# Designing a minibinder against a DUF2591 protein

How does a small helical protein hold on to a surface where oily and charged side chains lie side by side? It has to shield the first kind from water without leaving the second buried and unpaired. That is the problem at this site on our target, a DUF2591 domain-containing protein from Burkholderiales.

Target sequence: MKVAELEGALLDYWVARAEFPDMPERAVALKAIPFSSSWQHGGPIIGRALISVLYGPVDSLTEPGYWTGFIRPSDDEGYDGPTQLVAAMRAYVTSKFGHEVPEVSL

Starting binder: SEEELKRKLDRALEVYREEGIEAAKEEAERVLEESGYSDEAIEIALKAVDYIRDGEYEEAIDEMAKLAHLLGSTRPIVFLADLQEEVQEAAA

Predicted complex (target, then binder):
């Protein structure tokens, strides 16, 4: 499964895998932590991992923008998301596991 | 502090190993009260312990999610996740 497509509980699962790598089994429960939708939980990761988040260019006044996350030294491309946290957490997961992760059943 | 909370909750996990889940529940309640958590947060955490004890792991995870939305610290949720893993391993 592509990290760029992770969202919700699946994204939070892989963030938990990245945060607590010594016991992968923890992530089944720790996906309960809303890393990708709560600044209280996702914000500290951004600071520790030195994640950059940029608002993307929008060519139309009627289209919503997007956010791009990346880690220094940055890849040529960042990881897009509809929110700052989703973009940042996708970048974080990629930094730990690469662009694709195993499919998991939650 | 987050480190002090972690040490106290790690102690509660040791209480589970030494004395069982009801003793761990009492110790976790004491730690959370000492740490200044609301009655609502403590009730949710203890309900998660009850679900873990009863093998209702999906229900326990639902309570952990409620708790995570209430708290800024992840330490109580990590404690519950660790307790659940140990209970599951003992049941296997």
């Amino acid at each position: 499964m592509k990290v760029a497509e992770l969202e919700g509980a699946l994204l939070d699962y892989w963030v938990a895998r990245a945060e607590f790598p010594d016991m992968p089994e923890r992530a089944v429960a720790l996906k309960a932590i809303p890393f990708s939708s709560s600044w209280q939980h996702g914000g500290p990761i951004i600071g520790r991992a030195l994640i950059s988040v940029l608002y993307g260019p929008v060519d139309s006044l009627t289209e919503p923008g997007y956010w791009t996350g990346f880690i220094r030294p940055s890849d040529d491309e960042g990881y897009d998301g509809p929110t700052q946290l989703v973009a940042a957490m996708r970048a974080y997961v990629t930094s730990k596991f690469g662009h694709e992760v195993p499919e998991v059943s939650l | 502090s987050e480190e002090e909370l972690k040490r106290k909750l790690d102690r509660a996990l040791e209480v589970y190993r030494e004395e069982g889940i009801e003793a761990a529940k009492e110790e976790a309640e004491r730690v959370l009260e000492e740490s200044g958590y609301s009655d609502e947060a403590i009730e949710i955490a203890l309900k998660a312990v009850d679900y873990i004890r009863d093998g209702e792991y999906e229900e326990a995870i639902d309570e952990m999610a409620k708790l995570a939305h209430l708290l800024g610290s992840t330490r109580p949720i990590v404690f519950l996740a660790d307790l659940q893993e140990e209970v599951q391993e003992a049941a296997a």

Every structure and outcome here comes from computation, with nothing measured at the bench. In each round, a script makes one or two swaps in the parent, meaning the best design so far. Swaps are always in the binder.

1. We begin on binder helix 5, where Q84 grazes target A29 and E85 lies against target E25. Could Q84→F with E85→Y cost the binder some of its grip? Yes, the predicted grip loosens greatly, and the starting design remains the parent. The variant cannot be placed reliably on the target, so we have no contacts to tell us which ring causes trouble.

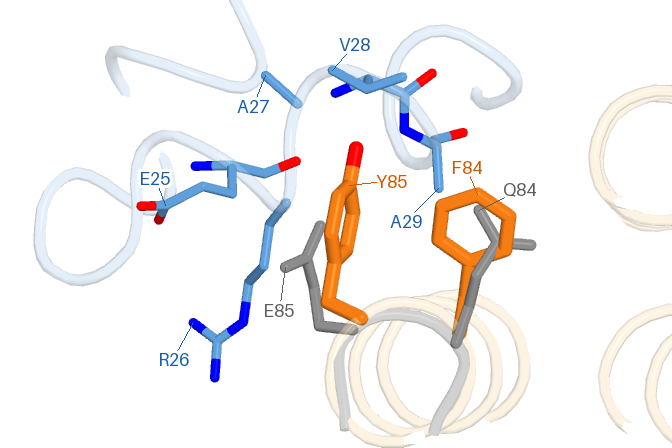
Q84→F and E85→Y overlaid on the parent's pose near target E25, R26, A27, V28 and A29, with old side chains gray, new ones orange and target residues blue. These views use one predicted model apiece and draw its polar contacts as dashes; the discussion ignores those that don't recur across predictions.

2. Binder P76, also in helix 5, has no lasting target contact, while E85 meets target E25. True or false: would P76→V with E85→Y boost affinity? True, predicted affinity rises sharply, and this becomes the parent. Y85 reaches target M23 as well as E25, while V76 stays off the interface. Tyrosine offers a broad surface in place of a like charge, and losing proline may steady the helix, but we cannot divide the credit.

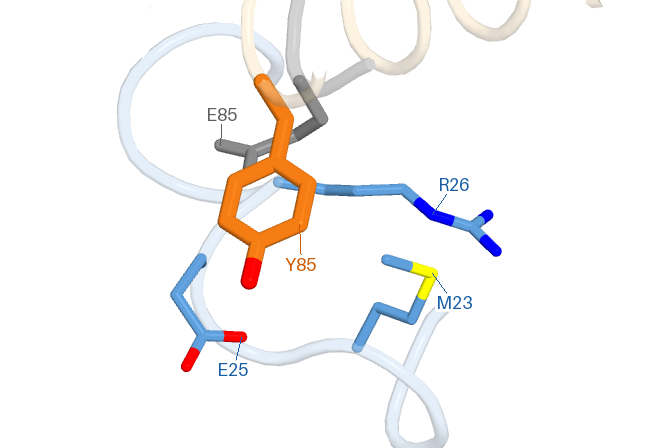
E85→Y beside target M23, E25 and R26.

3. On binder helix 4, D62 has no regular target partner and M64 touches target A29. How would you characterise the outcome of D62→K with M64→L? Predicted binding is essentially unchanged, so we keep the parent. K62 finds no partner either, and L64 still meets A29. Binder V78 gains target R26 while binder A65 loses target A32, changes that may offset each other.

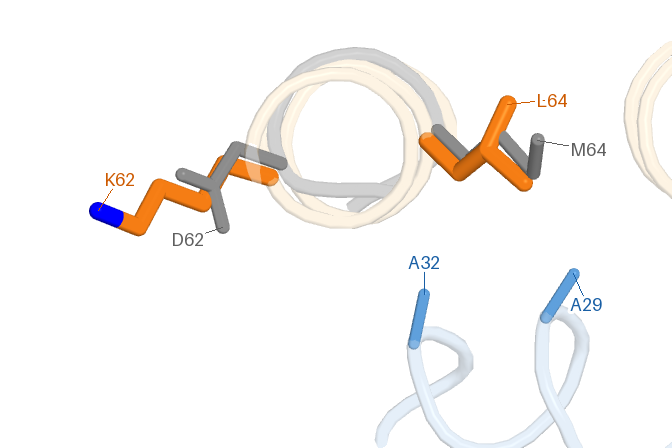
D62→K and M64→L with target A29 and A32.

4. Binder M64 rests on target A29, which binder Q84 only brushes. Does M64→L with Q84→F render the binder less effective? No, it is predicted to be more effective, and both swaps enter the parent. L64 keeps A29, and F84 covers target V28 and A29, plausibly burying more nonpolar surface. Notice that F84 and Y85 fared badly in round 1, without V76 and L64: their value appears to depend on the surrounding sequence.

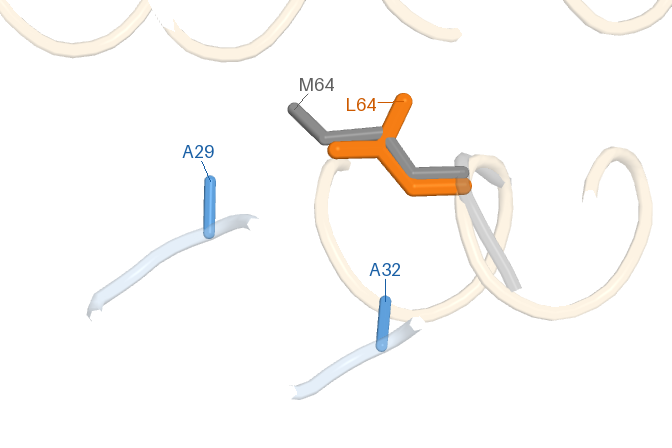
M64→L next to target A29 and A32.

5. Now binder L64 and F84 share target A29, with F84 also on target V28. If we made L64→T and F84→A, would binding suffer? Yes, modelled binding suffers badly, and the parent stands. No dependable arrangement of the complex emerges. Both replacements are smaller and threonine is more polar, so together they probably leave this patch poorly covered.

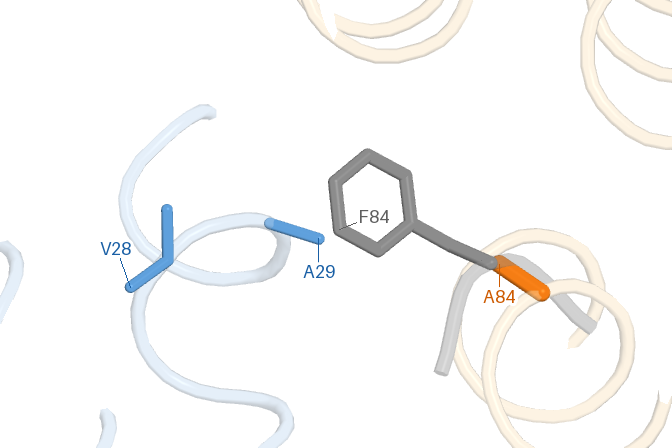
F84→A opposite target V28 and A29.

6. Binder L64 contacts target A29, and A81, in binder helix 5, sits against target L30. What happens if we go with L64→F and A81→T? Predicted binding gets much weaker, and neither swap is kept. The binder's position becomes uncertain. A ring at 64 or a branched, polar group at 81 may crowd a closely fitted surface.

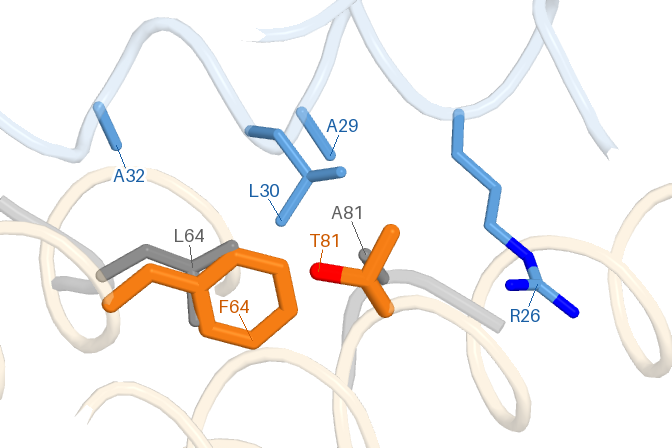
L64→F and A81→T among target R26, A29, L30 and A32.

7. Binder L64 lies on target A29, and binder Y85 on target E25. Could L64→D with Y85→R weaken the binder's hold? Yes, the computed hold is far looser, and we stay with the parent. No trustworthy binding geometry is found. Arginine might seem a natural partner for E25, but any benefit could be swamped by the cost of burying aspartate against alanine.

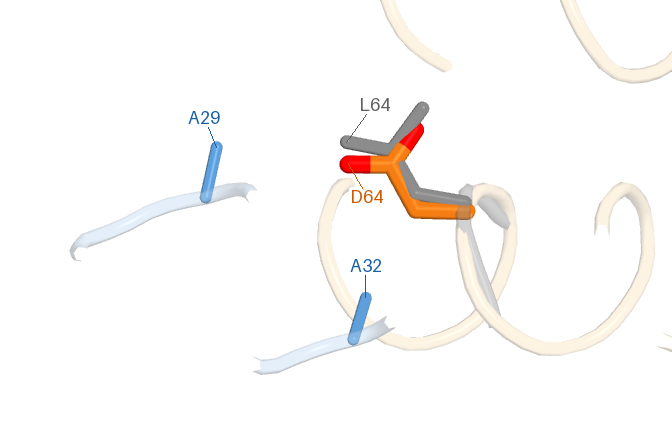
L64→D superimposed on the parent's pose by target A29 and A32.

8. G72, in a binder loop, skims target Q40 and H41, while V78 in helix 5 nestles among target F20, R26 and L30. True or false: would G72→Y with V78→L raise affinity? False; expected affinity goes down, and the pair is dropped. Y72 leans on Q40, and L78 keeps F20 and L30 but loses R26. Binder L71 also shifts its backbone hydrogen bond from target H41 to Q40. Either disturbance could account for the decline.

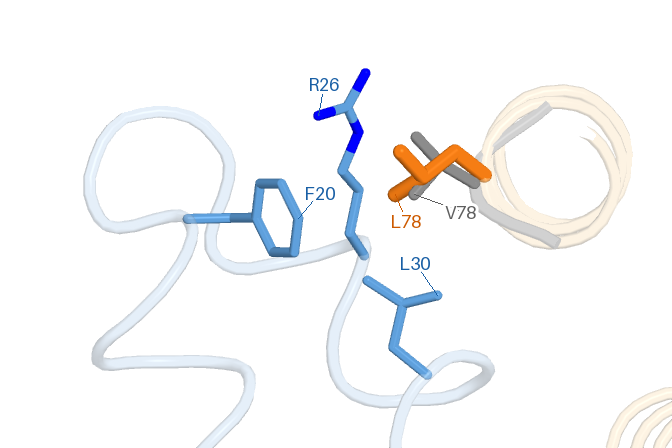
V78→L with target F20, R26 and L30.

9. In binder helix 5, I77 meets target I33, and V78 meets target F20, R26 and L30. How would you describe binding after I77→A and V78→A? It is severely impaired in the prediction, so the parent stays. The variant has no well-defined seat on the target, probably because two methyl groups cannot fill the space the branched side chains occupied.

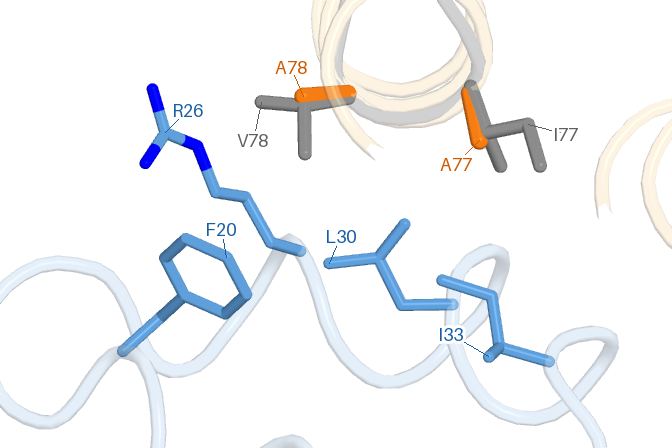
I77→A and V78→A overlaid on the parent's pose near target F20, R26, L30 and I33.

10. Binder A81 touches target L30, and binder F84 spans target V28 and A29. Does A81→L with F84→W make the binder less effective? Yes, it is predicted to be far less effective, and we discard it. Its placement is unreliable, and with both side chains growing, crowding is a reasonable guess. This echoes round 6, although neither round changes A81 alone.

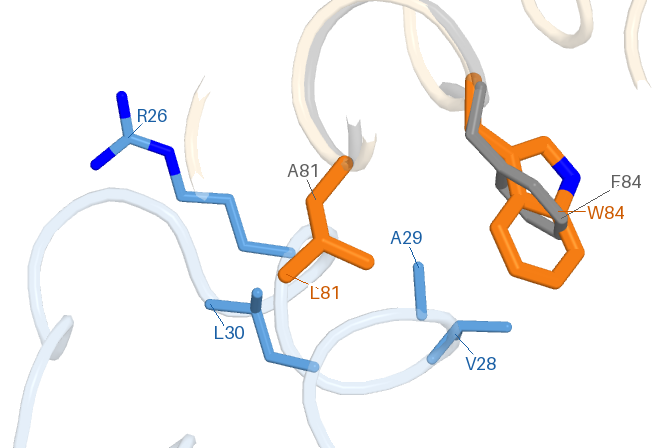
A81→L and F84→W set on the parent's pose beside target R26, V28, A29 and L30.

11. Return to binder V78, bordered by target F20, R26 and L30. If we made V78→E alone, would binding suffer? Yes, computed binding suffers greatly, and valine stays. No convincing complex forms. Even with R26 nearby, pressing a carboxylate against phenylalanine and leucine likely costs too much in lost hydration.

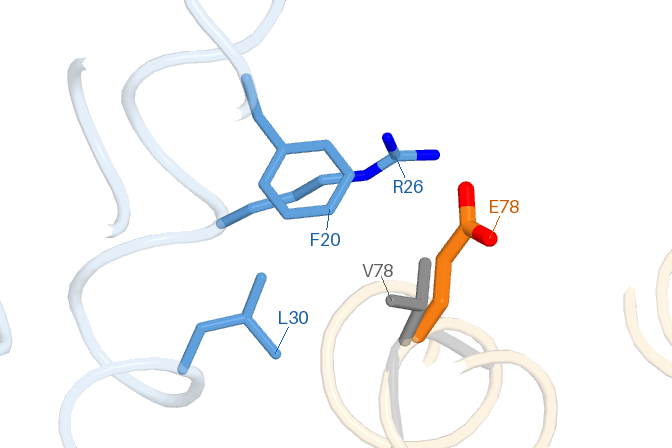
V78→E laid onto the parent's pose amid target F20, R26 and L30.

12. L70, in binder helix 4, makes no consistent target contact, while F84 covers target V28 and A29. What happens with L70→F and F84→I? Modelled binding gets weaker, and the parent is retained. F70 stays clear of the target, and I84 only grazes A29. Binder I61 loses target K31 and A32, and binder L64 loses A29. The ring at 84 may help seat its neighbours, though F70 could also shift helix 4.

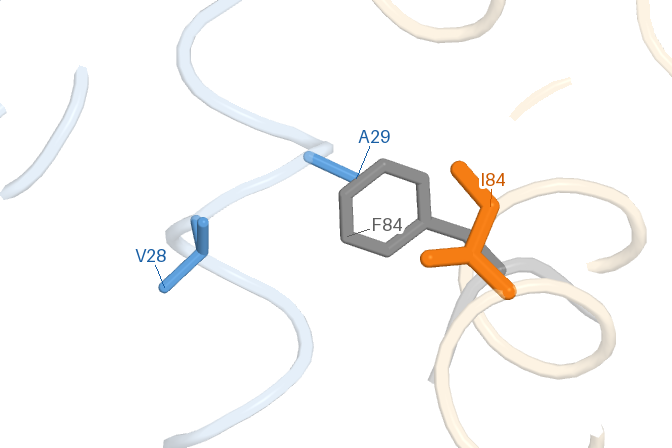
F84→I facing target V28 and A29.

13. Binder L9 lies in helix 1, away from the interface. Could L9→F cost the binder any grip? No, the predicted grip stays about as before, and the swap is not adopted. F9 does not engage the target either, and the fold presumably accommodates it.

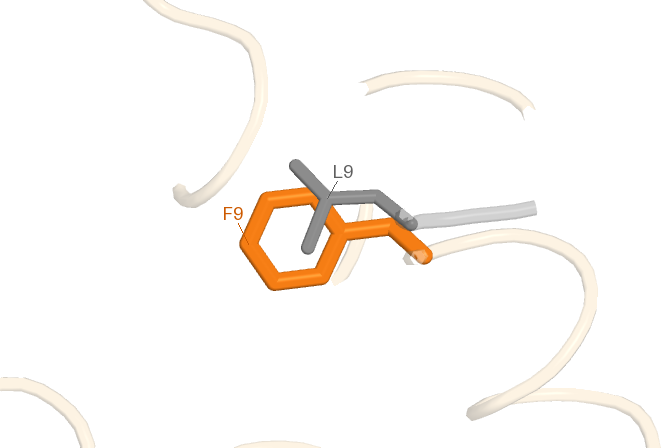
L9→F, with no target residue near enough to draw.

14. I61, in binder helix 4, fits against target A29, K31 and A32. True or false: would I61→F increase affinity? False; predicted affinity falls steeply, and isoleucine stays. The binder no longer settles in a clear position. Both residues are hydrophobic, so the ring's size and shape are the likely problem.

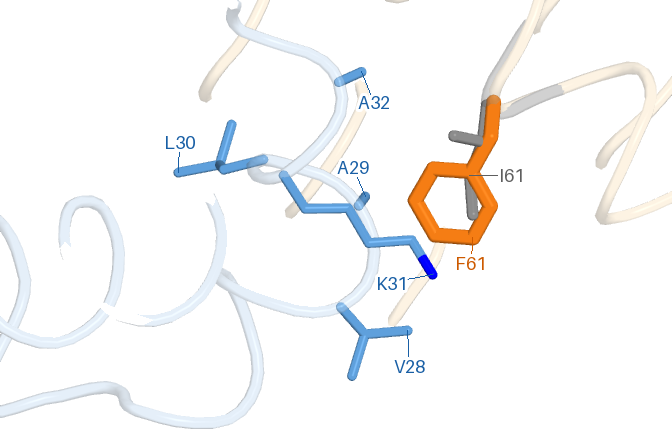
I61→F superimposed on the parent's pose near target V28, A29, L30, K31 and A32.

15. T74, early in binder helix 5, touches target I33. How would you characterise the outcome of T74→I? Predicted binding improves, and we have a new parent. I74 keeps I33 and adds target F20. Isoleucine preserves threonine's branching but replaces its hydroxyl with an ethyl group, which probably suits these oily neighbours better.

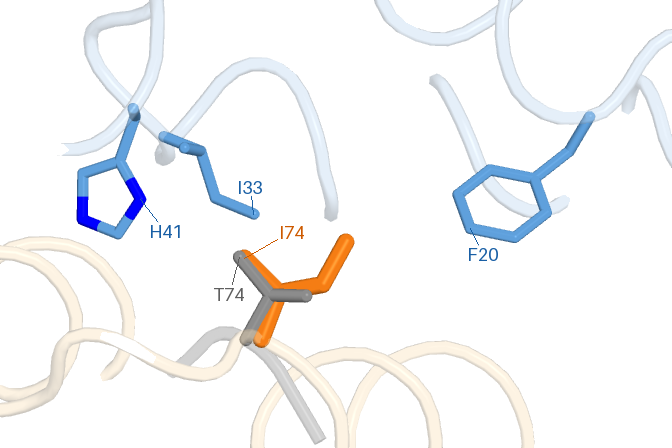
T74→I beside target F20, I33 and H41.

16. Binder L64 still rests on target A29. Does L64→I render the binder less effective? Yes, it is computed to be less effective, so leucine stays. I64 meets target A32 instead of A29. Binder I61 loses both of those alanines, and binder V78 loses target L30. Simply moving a branch closer to the backbone seems to alter how both helices sit.

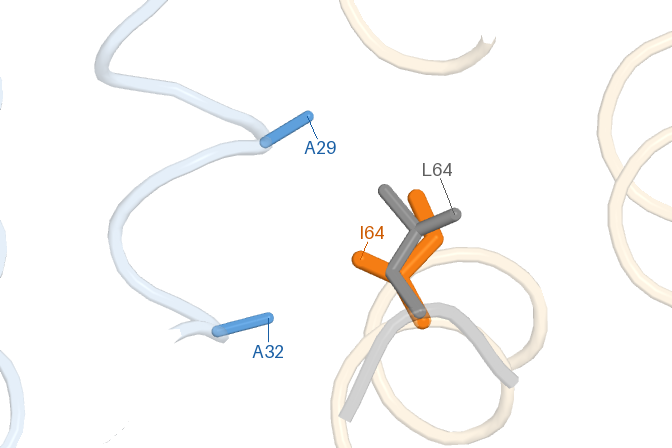
L64→I near target A29 and A32.

17. Binder I74 bridges target F20 and I33. If we made I74→N, would binding suffer? Yes, predicted binding suffers heavily, and the parent is unchanged. The variant cannot be positioned with any certainty. Asparagine lacks the early branch that threonine and isoleucine share, and its amide probably finds few hydrogen-bond partners on this patch.

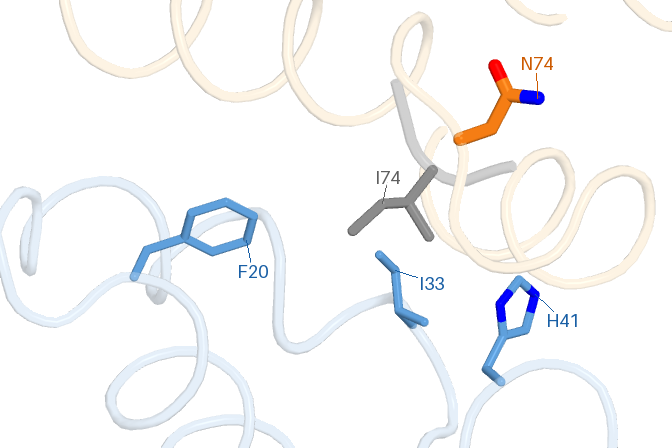
I74→N overlaid on the parent's pose by target F20, I33 and H41.

The best design overall comes from round 15 and carries M64→L, T74→I, P76→V, Q84→F and E85→Y. It is predicted to bind far better than the start, with a confidently modelled interface.

Final binder: SEEELKRKLDRALEVYREEGIEAAKEEAERVLEESGYSDEAIEIALKAVDYIRDGEYEEAIDELAKLAHLLGSIRVIVFLADLFYEVQEAAA

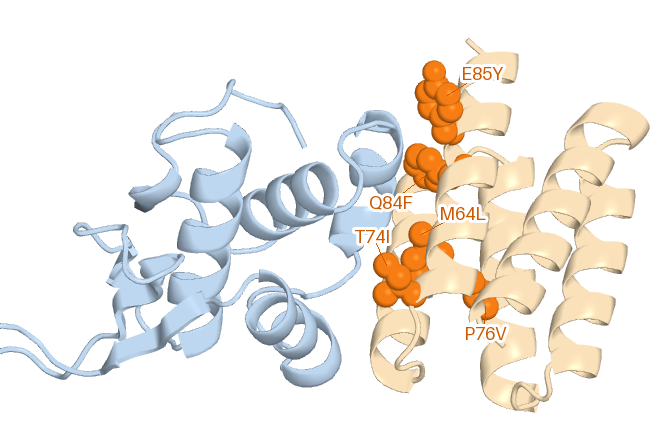
The whole final complex, with the target pale blue, the binder pale orange and side chains that differ from the start as orange spheres.

So what does this target want? The predictions favor a closely fitted nonpolar face across binder helices 4 and 5. On helix 4, that means isoleucine at 61 against target A29, K31 and A32, and leucine at 64 against A29. On helix 5, it means branched hydrocarbons at 74, 77 and 78 over target F20, L30 and I33, and probably a small residue at 81. Phenylalanine at 84 covers target V28 and A29, and tyrosine at 85 lies on target E25, a pairing favored in the company of binder V76 and L64.

The modelled interface also retains a salt bridge from binder D82 to target R26 and backbone hydrogen bonds from binder A68 and L71 to target H41, though no round tests these directly.

The predictions argue against a ring at binder position 61, isoleucine at 64, asparagine at 74 and a negative charge at 78. Less certainly, because the swaps came in pairs, they discourage polar or aromatic residues at 64, extra bulk at 81, and trimming 77, 78 or 84. They favor hydrophobic side chains whose size and branching match the space available.